# A nanobody against a Chromatium okenii restriction endonuclease

The target is a restriction endonuclease from Chromatium okenii, or possibly one domain of it. The site combines a strand with neighbouring helices and loops. All structures and binding outcomes here come from computation, not experiment.

Target sequence: MSPIQYEQYCAKILNHTGWRARTTVASGDQGADVFAEKNGIIVVIQCKLYYSANVGNKAVQEVYAAKGFYNAHKAFVVSNASYTNSACQLASKLGVFLIHHDDLNRLDSLLVSSAS

Starting nanobody: QVQLVESGGGSVQAGGSLRLSCAASGTIGNFLNMGWFRQAPGKEREGVAALYTGDGSTYYADSVKGRFTVSLDNAKNTVYLQMNSLKPEDTALYYCAATPVLLRNPFNPRNYAYWGQGTQVTVSA

Folding the sequences together gives this model.
Amino acid sequence: MSPIQYEQYCAKILNHTGWRARTTVASGDQGADVFAEKNGIIVVIQCKLYYSANVGNKAVQEVYAAKGFYNAHKAFVVSNASYTNSACQLASKLGVFLIHHDDLNRLDSLLVSSAS
Amino acid sequence: QVQLVESGGGSVQAGGSLRLSCAASGTIGNFLNMGWFRQAPGKEREGVAALYTGDGSTYYADSVKGRFTVSLDNAKNTVYLQMNSLKPEDTALYYCAATPVLLRNPFNPRNYAYWGQGTQVTVSA
């Protein structure tokens, strides 16, 4: 699976669960690969497909910037891989969520108890 | 500057109860997993109880089911571990842990980004 196919796969899961999701044309430059909306809530997502590496804090930096650019309510990094400690620490400070693509099918339940 | 601070440890006779608290400080709206681990001398650190903060699902090690209850007070950013019917084998250093990662195995300590300093629980026969 290519990185572009992975982004499309993530958007497809969200569309099947009631989100209005699309891949972005400016991925990397603005820091999000998927933009999604449901019930007035906007989320931005950076997708990382890795086979032999963990996701570092750069992905967190990118999606945080995308949150600001798109005026999104929440920001996620989605990956098939694990996350480094530095990615986890930065995500906690910036309010970024770190999940696996299998968790996309229940994204709205992850947001129920999150006030901000 | 996320910090986890445990309290409530101490010494108790077998059959007694203790309530551990873990206060999380800083701006922390995105922890998806929080939990309690313990480590006895000469043993590996093991998961005791955990929760998913989004839906409130709780998980327990078999050795503590029915005796321990984990809970979260979102307003205070505090996780509790109510420990009832304590046994000498529950003696350990108890750690609170948290992560912004949604975990498939909430008892794997490698997946937690933040750890408290630990609080000692000692259960005498």

Numbering is sequential along each chain, not an antibody scheme. The binder's CDR3 lies along the target strand, with Pro100 and Leu102 hydrogen-bonded backbone to backbone with target Leu98. CDR1 touches target Gly95 and Phe97, and CDR2 reaches target Ser113. Each mutant is compared with its parent, the best binder so far.

## CDR3 and CDR1 along the target strand

The first mutation, p.Leu102Pro, replaces a leucine that pairs with the backbone of target Leu98 and rests against target Ile99, Asp103 and Leu110. With proline here, the binder is expected to bind far less tightly, and the parent stays. No reliable pose emerges. Proline lacks both an amide hydrogen and leucine's reach, so pairing and packing may suffer together.

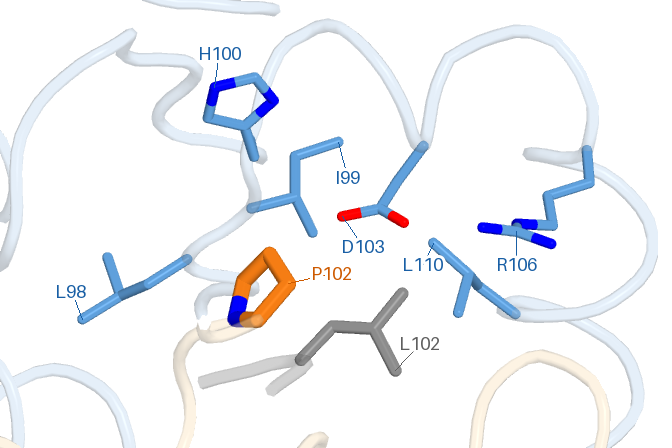
The p.Leu102Pro site, with the old side chain gray, the new one orange, and target residues including Leu98, Ile99, Asp103 and Leu110 blue. Here and below, any dashes link polar atoms that lie close in one sampled model; a bond that most other predictions lack is treated as absent in the text.

The next mutant combines p.Gly29Thr and p.Arg104Asn. In CDR1, Gly29 only grazes target Phe97; in CDR3, Arg104 lies against target His100 and forms a salt bridge with target Asp102. Incorporating both is predicted to reduce affinity, and neither is kept. The mutant cannot be placed with confidence. Losing the positive charge beside an acidic patch is a plausible cause, but the effects cannot be separated.

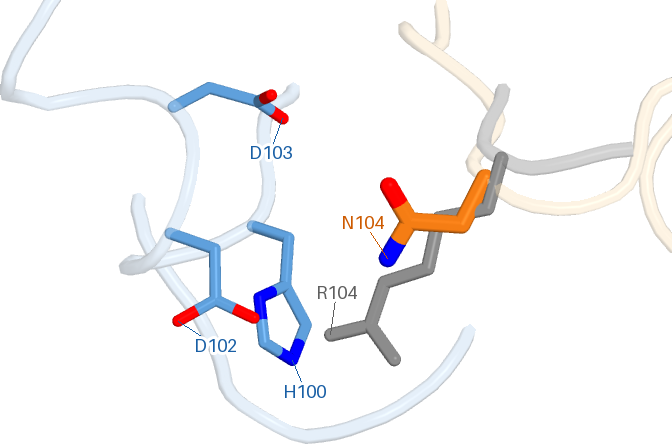
The p.Arg104Asn site with target His100, Asp102 and Asp103.

In CDR1, p.Phe31Ile replaces a ring that makes only glancing contact with target Ser92. When it is applied, modelled binding weakens, so Phe31 stays. The complex has no dependable geometry, and so faint a contact does not explain the loss. The ring may help shape the loop.

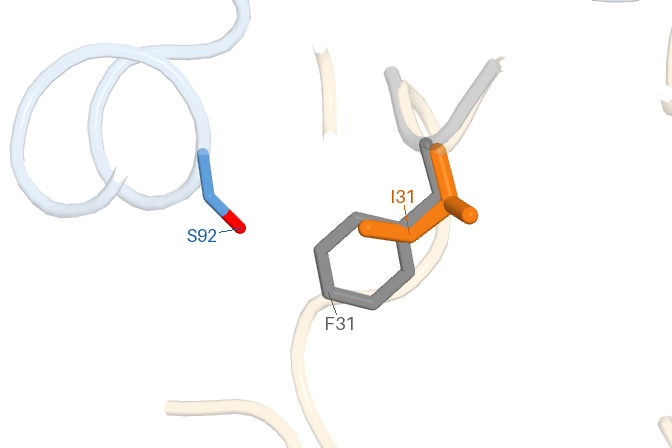
The p.Phe31Ile site with target Ser92.

Mutation p.Pro100Trp changes the CDR3 residue that sits against target Cys88 and Ala91 while pairing with target Leu98. Under this mutation, predicted affinity moves downward, and the parent is retained. No convincing pose is found. An indole is probably too bulky for the space between the target's helix and strand.

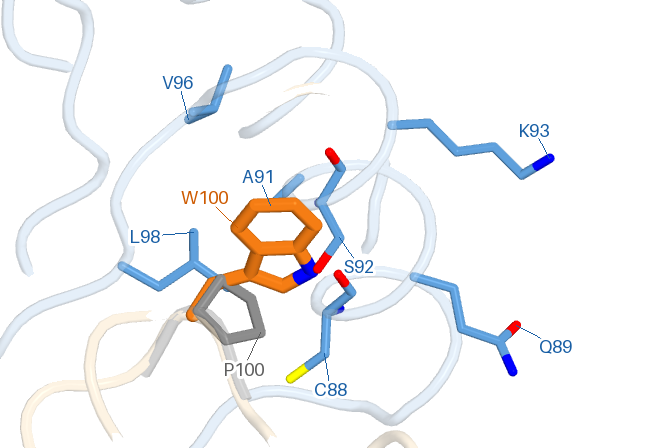
The p.Pro100Trp mutant laid onto the parent's pose, with target residues including Cys88, Ala91, Ser92 and Leu98.

## CDR2 and the helix around target Leu110

Two neighbours change together in p.Gly54Ser and p.Asp55Tyr. Binder Gly54 skims target Ser109, Leu110, Val112 and Ser113, while Asp55 has no consistent partner. As a result of the pair, predicted affinity increases, and this mutant becomes the parent.

Ser54 now contacts target Leu110 and makes a backbone hydrogen bond to target Ser113. Tyr55 hydrogen-bonds to target Arg106 and lies across that residue, Ser109 and Leu110. An aromatic ring can cover nonpolar surface that aspartate suits poorly, which may explain the gain, although neither mutation is tested alone.

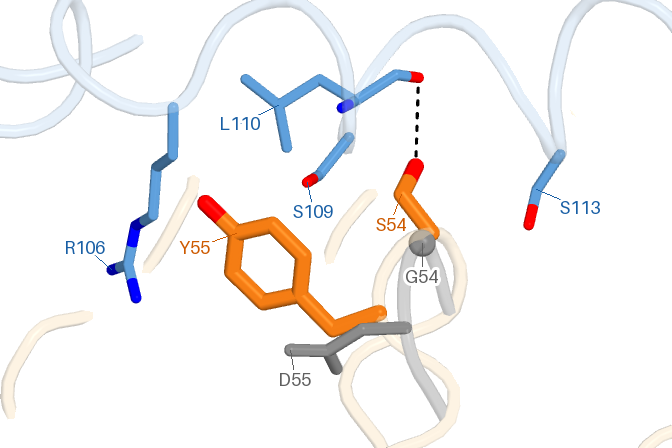
The p.Gly54Ser and p.Asp55Tyr sites with target Arg106, Ser109, Leu110 and Ser113.

## Packing around target Cys88, Leu98 and Leu110

On the new parent, p.Pro100Asn replaces a proline that touches target Cys88, Ala91 and Leu98 and bonds to the Leu98 backbone. With asparagine, the binder is expected to bind much less tightly, so proline stays. The binding mode is unresolved. This parent may depend on proline's rigidity or its compact nonpolar ring.

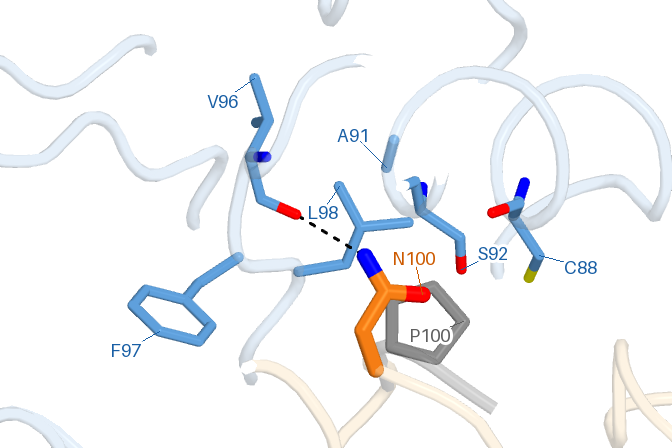
The p.Pro100Asn site with target residues including Cys88, Ala91 and Leu98.

Near the end of CDR3, p.Ala113Lys changes a residue nestled against target Cys88. Incorporating lysine is predicted to reduce affinity sharply, and the mutation is dropped. There is no trustworthy pose to inspect, but a long, charged side chain probably fits poorly where a methyl group meets the helix.

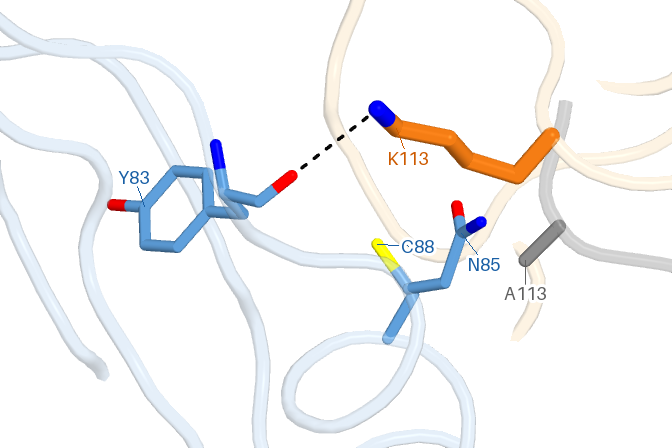
The p.Ala113Lys site with target Tyr83, Asn85 and Cys88.

Mutation p.Val101Thr alters the CDR3 valine that leans on target Tyr83 and Leu98. When it is applied, modelled binding weakens greatly, and the parent stands. The mutant finds no clear placement. Threonine is nearly valine's shape, so the likely cost is putting a hydroxyl against a hydrophobic patch.

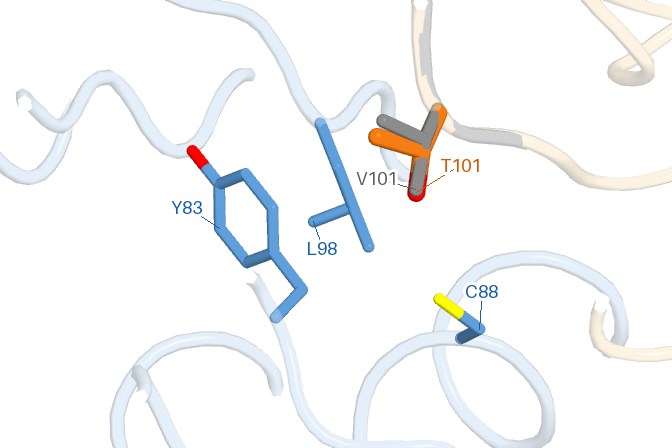
The p.Val101Thr site with target Tyr83, Cys88 and Leu98.

Next door, p.Leu102Ile replaces the leucine that pairs with target Leu98 and contacts target Ile99, Asp103 and Leu110. Under this mutation, computed affinity moves far downward, and leucine is kept. The pose is again uncertain. Isoleucine retains the amide hydrogen and hydrophobicity but branches closer to the backbone. Together with the proline result, this suggests that leucine's particular shape matters.

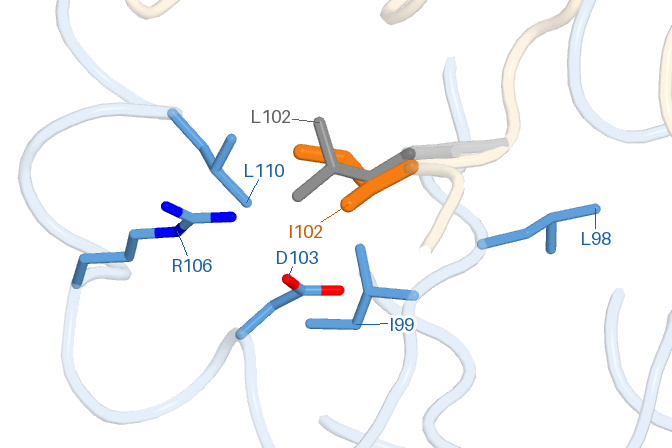
The p.Leu102Ile site with target residues including Leu98, Ile99, Asp103 and Leu110.

Another mutant joins p.Tyr55Ile in CDR2 with p.Val101Ile in CDR3. Tyr55 hydrogen-bonds to target Arg106 and covers it along with target Ser109 and Leu110; Val101 meets target Tyr83 and Leu98. As a result of these mutations, predicted affinity decreases steeply, and the pair is discarded. No credible complex is obtained. Isoleucine cannot supply tyrosine's hydroxyl or flat ring, but this mutant alone cannot assign the loss to either position.

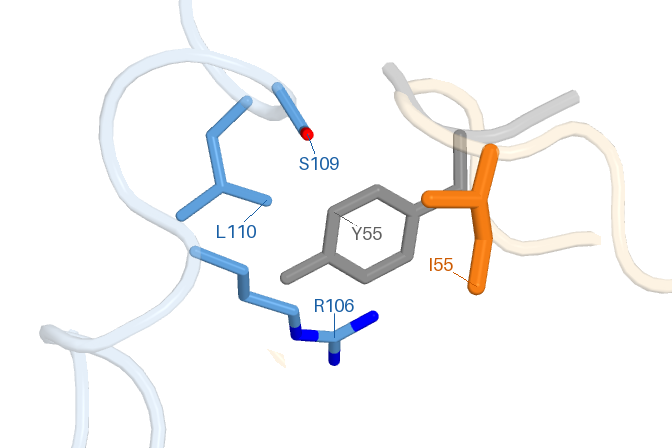
The p.Tyr55Ile site with target Arg106, Ser109 and Leu110.

## The helix face at target Gln89 and Ser92

Mutation p.Tyr114Arg replaces a CDR3 tyrosine that lies on target Gln89 and Ser92 and hydrogen-bonds to the Gln89 backbone. With arginine, the binder is expected to bind more tightly, and this mutant becomes the parent.

Binder Arg114 itself only brushes target Ser92, so its own contacts do not explain the gain. Over in CDR2, Tyr55 and Gly56 acquire backbone hydrogen bonds to target Ser114. Removing the ring may let the nanobody settle a little differently.

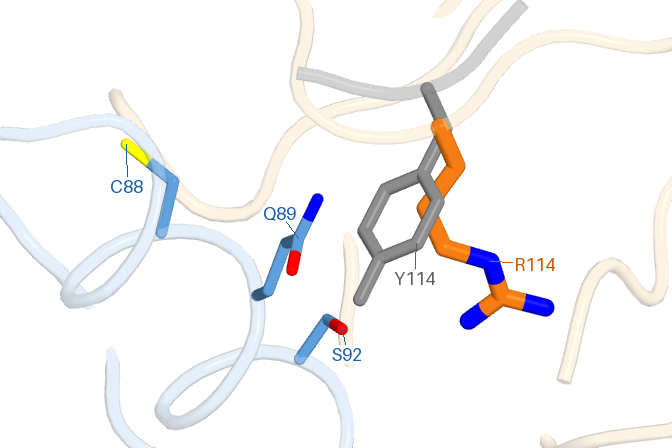
The p.Tyr114Arg site with target Cys88, Gln89 and Ser92.

Now p.Pro100Asn is tried on the parent carrying Arg114, where the proline touches target Cys88, Ala91, Ser92 and Leu98 and keeps its backbone pairing. Incorporating it is predicted to leave affinity about the same, and the parent is unchanged.

Asn100 preserves the pairing, hydrogen-bonds to the backbones of target Ala91 and Val96, and contacts target Ala91, Ser92 and Phe97. Binder Ala113 and Arg114 gain hydrogen bonds to target Gln89. However, Arg114 approaches the like-charged target Lys93, and CDR1 loses contacts with target Ser92 and Gly95. Gains and losses appear to cancel in this background.

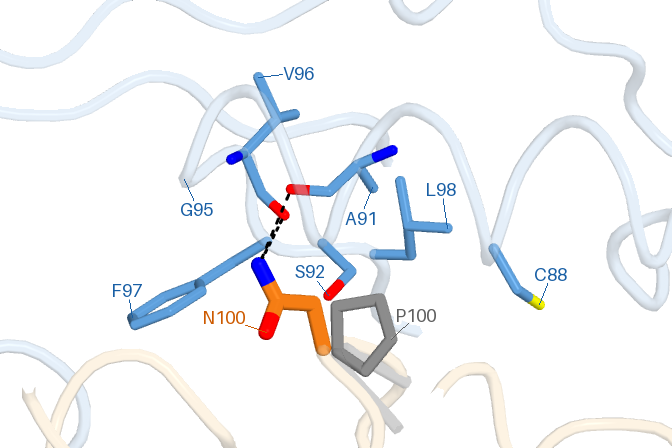
The p.Pro100Asn site with target residues including Ala91, Ser92, Val96, Phe97 and Leu98.

## The target's C-terminal segment and Tyr83 patch

In CDR2, p.Ser54Asn changes a serine that touches target Leu110, hydrogen-bonds to its backbone, and makes a backbone hydrogen bond to target Ser114. When it is applied, binding is expected to weaken, so serine stays.

Asn54 keeps the Leu110 contacts and bonds to the backbone of target Val112, but binder Tyr55 and Gly56 lose their bonds to target Ser114. Binder Asn74 trades a bond to target Ser113 for one to the Ser114 backbone. The larger side chain seems to disturb its neighbours more than it helps.

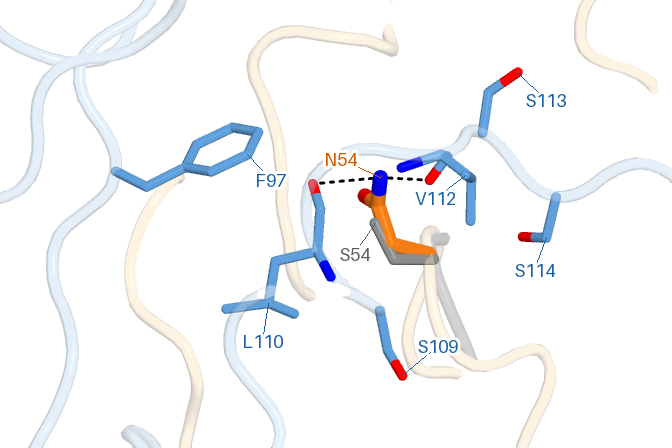
The p.Ser54Asn site with target residues including Leu110, Val112, Ser113 and Ser114.

Mutation p.Val101Ile now comes alone, at the valine beside target Tyr83 and Leu98. Under it, predicted affinity hardly moves, and it is not carried forward. Ile101 keeps both contacts and reaches target Cys88. Binder Ala113 gains a backbone hydrogen bond to target Gln89, while Tyr55 loses its bond to target Ser114. The patch apparently tolerates an extra carbon, which points toward p.Tyr55Ile as the liability in the earlier double mutant, although the parents differ.

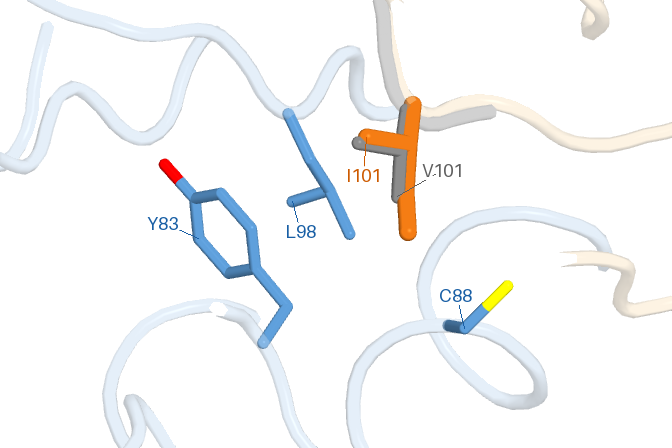
The p.Val101Ile site with target Tyr83, Cys88 and Leu98.

## The body of CDR3 and the facing helix

Mutation p.Phe107Pro affects a CDR3 residue with no persistent target contact. As a result of it, computed affinity increases, and the mutant takes over as parent.

Pro107 has no steady partner either, but binder Arg110 and Tyr112 gain backbone hydrogen bonds to target Asn85. Binder Asn30 switches its hydrogen bond from target Ser92 to target Lys74. Meanwhile, binder Phe31 leaves target Ser92, and Ser54 loses its bond to target Ser114. Proline restricts the backbone and may favor a loop shape that meets the helix better.

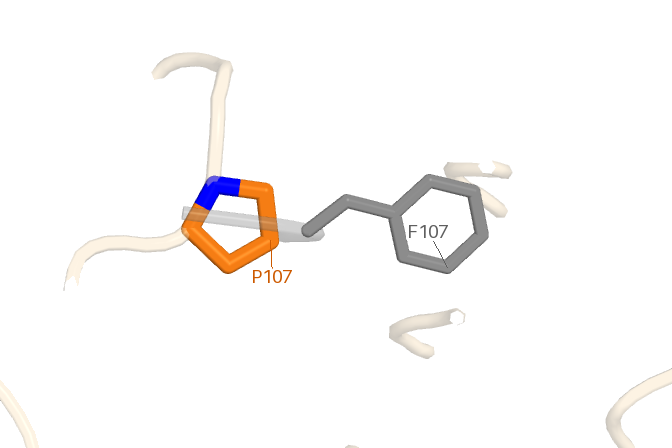
The p.Phe107Pro site, with no target residue close enough to be drawn.

With Pro107 in place, p.Pro100Asn replaces a proline that contacts target Ala91 and Ser92 and pairs with target Leu98. With this mutation, the binder is expected to bind far less tightly, and the parent is kept. No well-defined pose results. Asparagine is thus tolerated in one parent and very costly in two, perhaps because its compensating hydrogen bonds need a particular loop geometry.

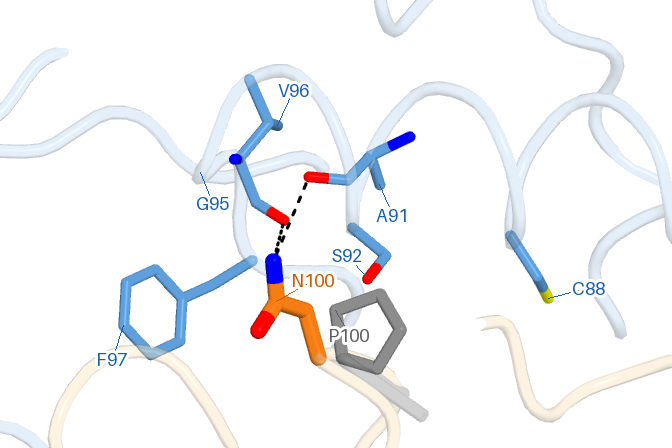
The p.Pro100Asn site with target residues including Ala91, Ser92, Val96 and Phe97.

Mutation p.Asn111Glu changes a CDR3 residue at the fringe of target Tyr83, Asn85 and Cys88. Incorporating glutamate is predicted to reduce affinity greatly, and it is not adopted.

Glu111 makes only marginal contact with target Ser82, Tyr83 and Cys88. Binder Asn30 loses its bond to target Lys74, and Arg104 comes away from target His100. New contacts link binder Asn30, Phe31 and Tyr55 to target Phe97, Ser92 and Asp103, respectively. The added charge may shift the loop, but the contacts do not clearly explain so large a loss.

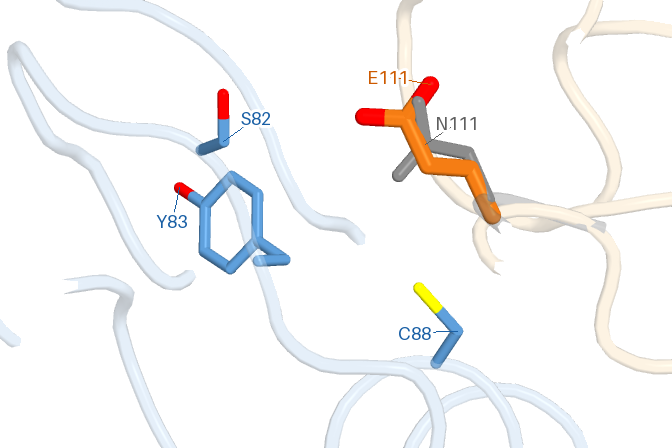
The p.Asn111Glu site with target Ser82, Tyr83 and Cys88.

## The whole interface

The best design carries p.Gly54Ser, p.Asp55Tyr, p.Phe107Pro and p.Tyr114Arg. It is predicted to bind far better than the starting nanobody, with moderate confidence in the modelled interface.

Final nanobody: QVQLVESGGGSVQAGGSLRLSCAASGTIGNFLNMGWFRQAPGKEREGVAALYTSYGSTYYADSVKGRFTVSLDNAKNTVYLQMNSLKPEDTALYYCAATPVLLRNPPNPRNYARWGQGTQVTVSA

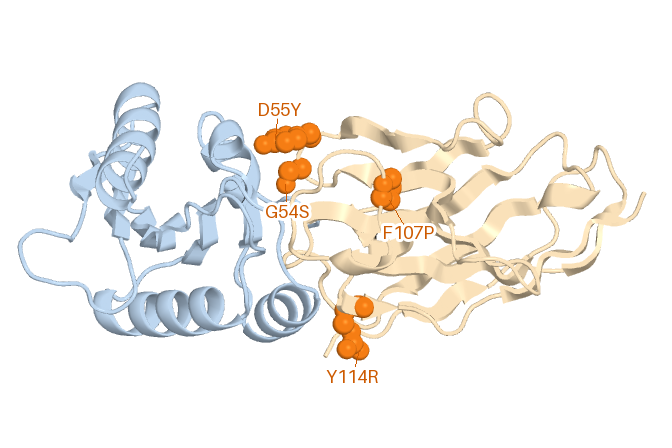
The final complex, with the target pale blue, the binder pale orange and the side chains that differ from the start as orange spheres.

The predictions favor a CDR3 that pairs with the backbone of target Leu98 and surrounds it with fitted, nonpolar side chains. On the binder, that means proline at 100, valine or isoleucine at 101, and leucine at 102. A small Ala113 suits the helix at target Cys88. Binder Arg104 complements target His100 and the acidic Asp102 and Asp103, though its contribution is never isolated.

Around this core, the predictions favor binder Ser54 and Tyr55 together against target Leu110, with Phe31 retained in CDR1. They also favor proline at binder position 107 and arginine at 114, which seem to act through loop shape or seating more than direct contact.

The binder changes they disfavor are a polar group at 101, proline or altered branching at 102, a bulky ring at 100, lysine at 113, glutamate at 111 and asparagine at 54. Asparagine at 100 is also risky: its predicted tolerance in one parent does not carry over to the next.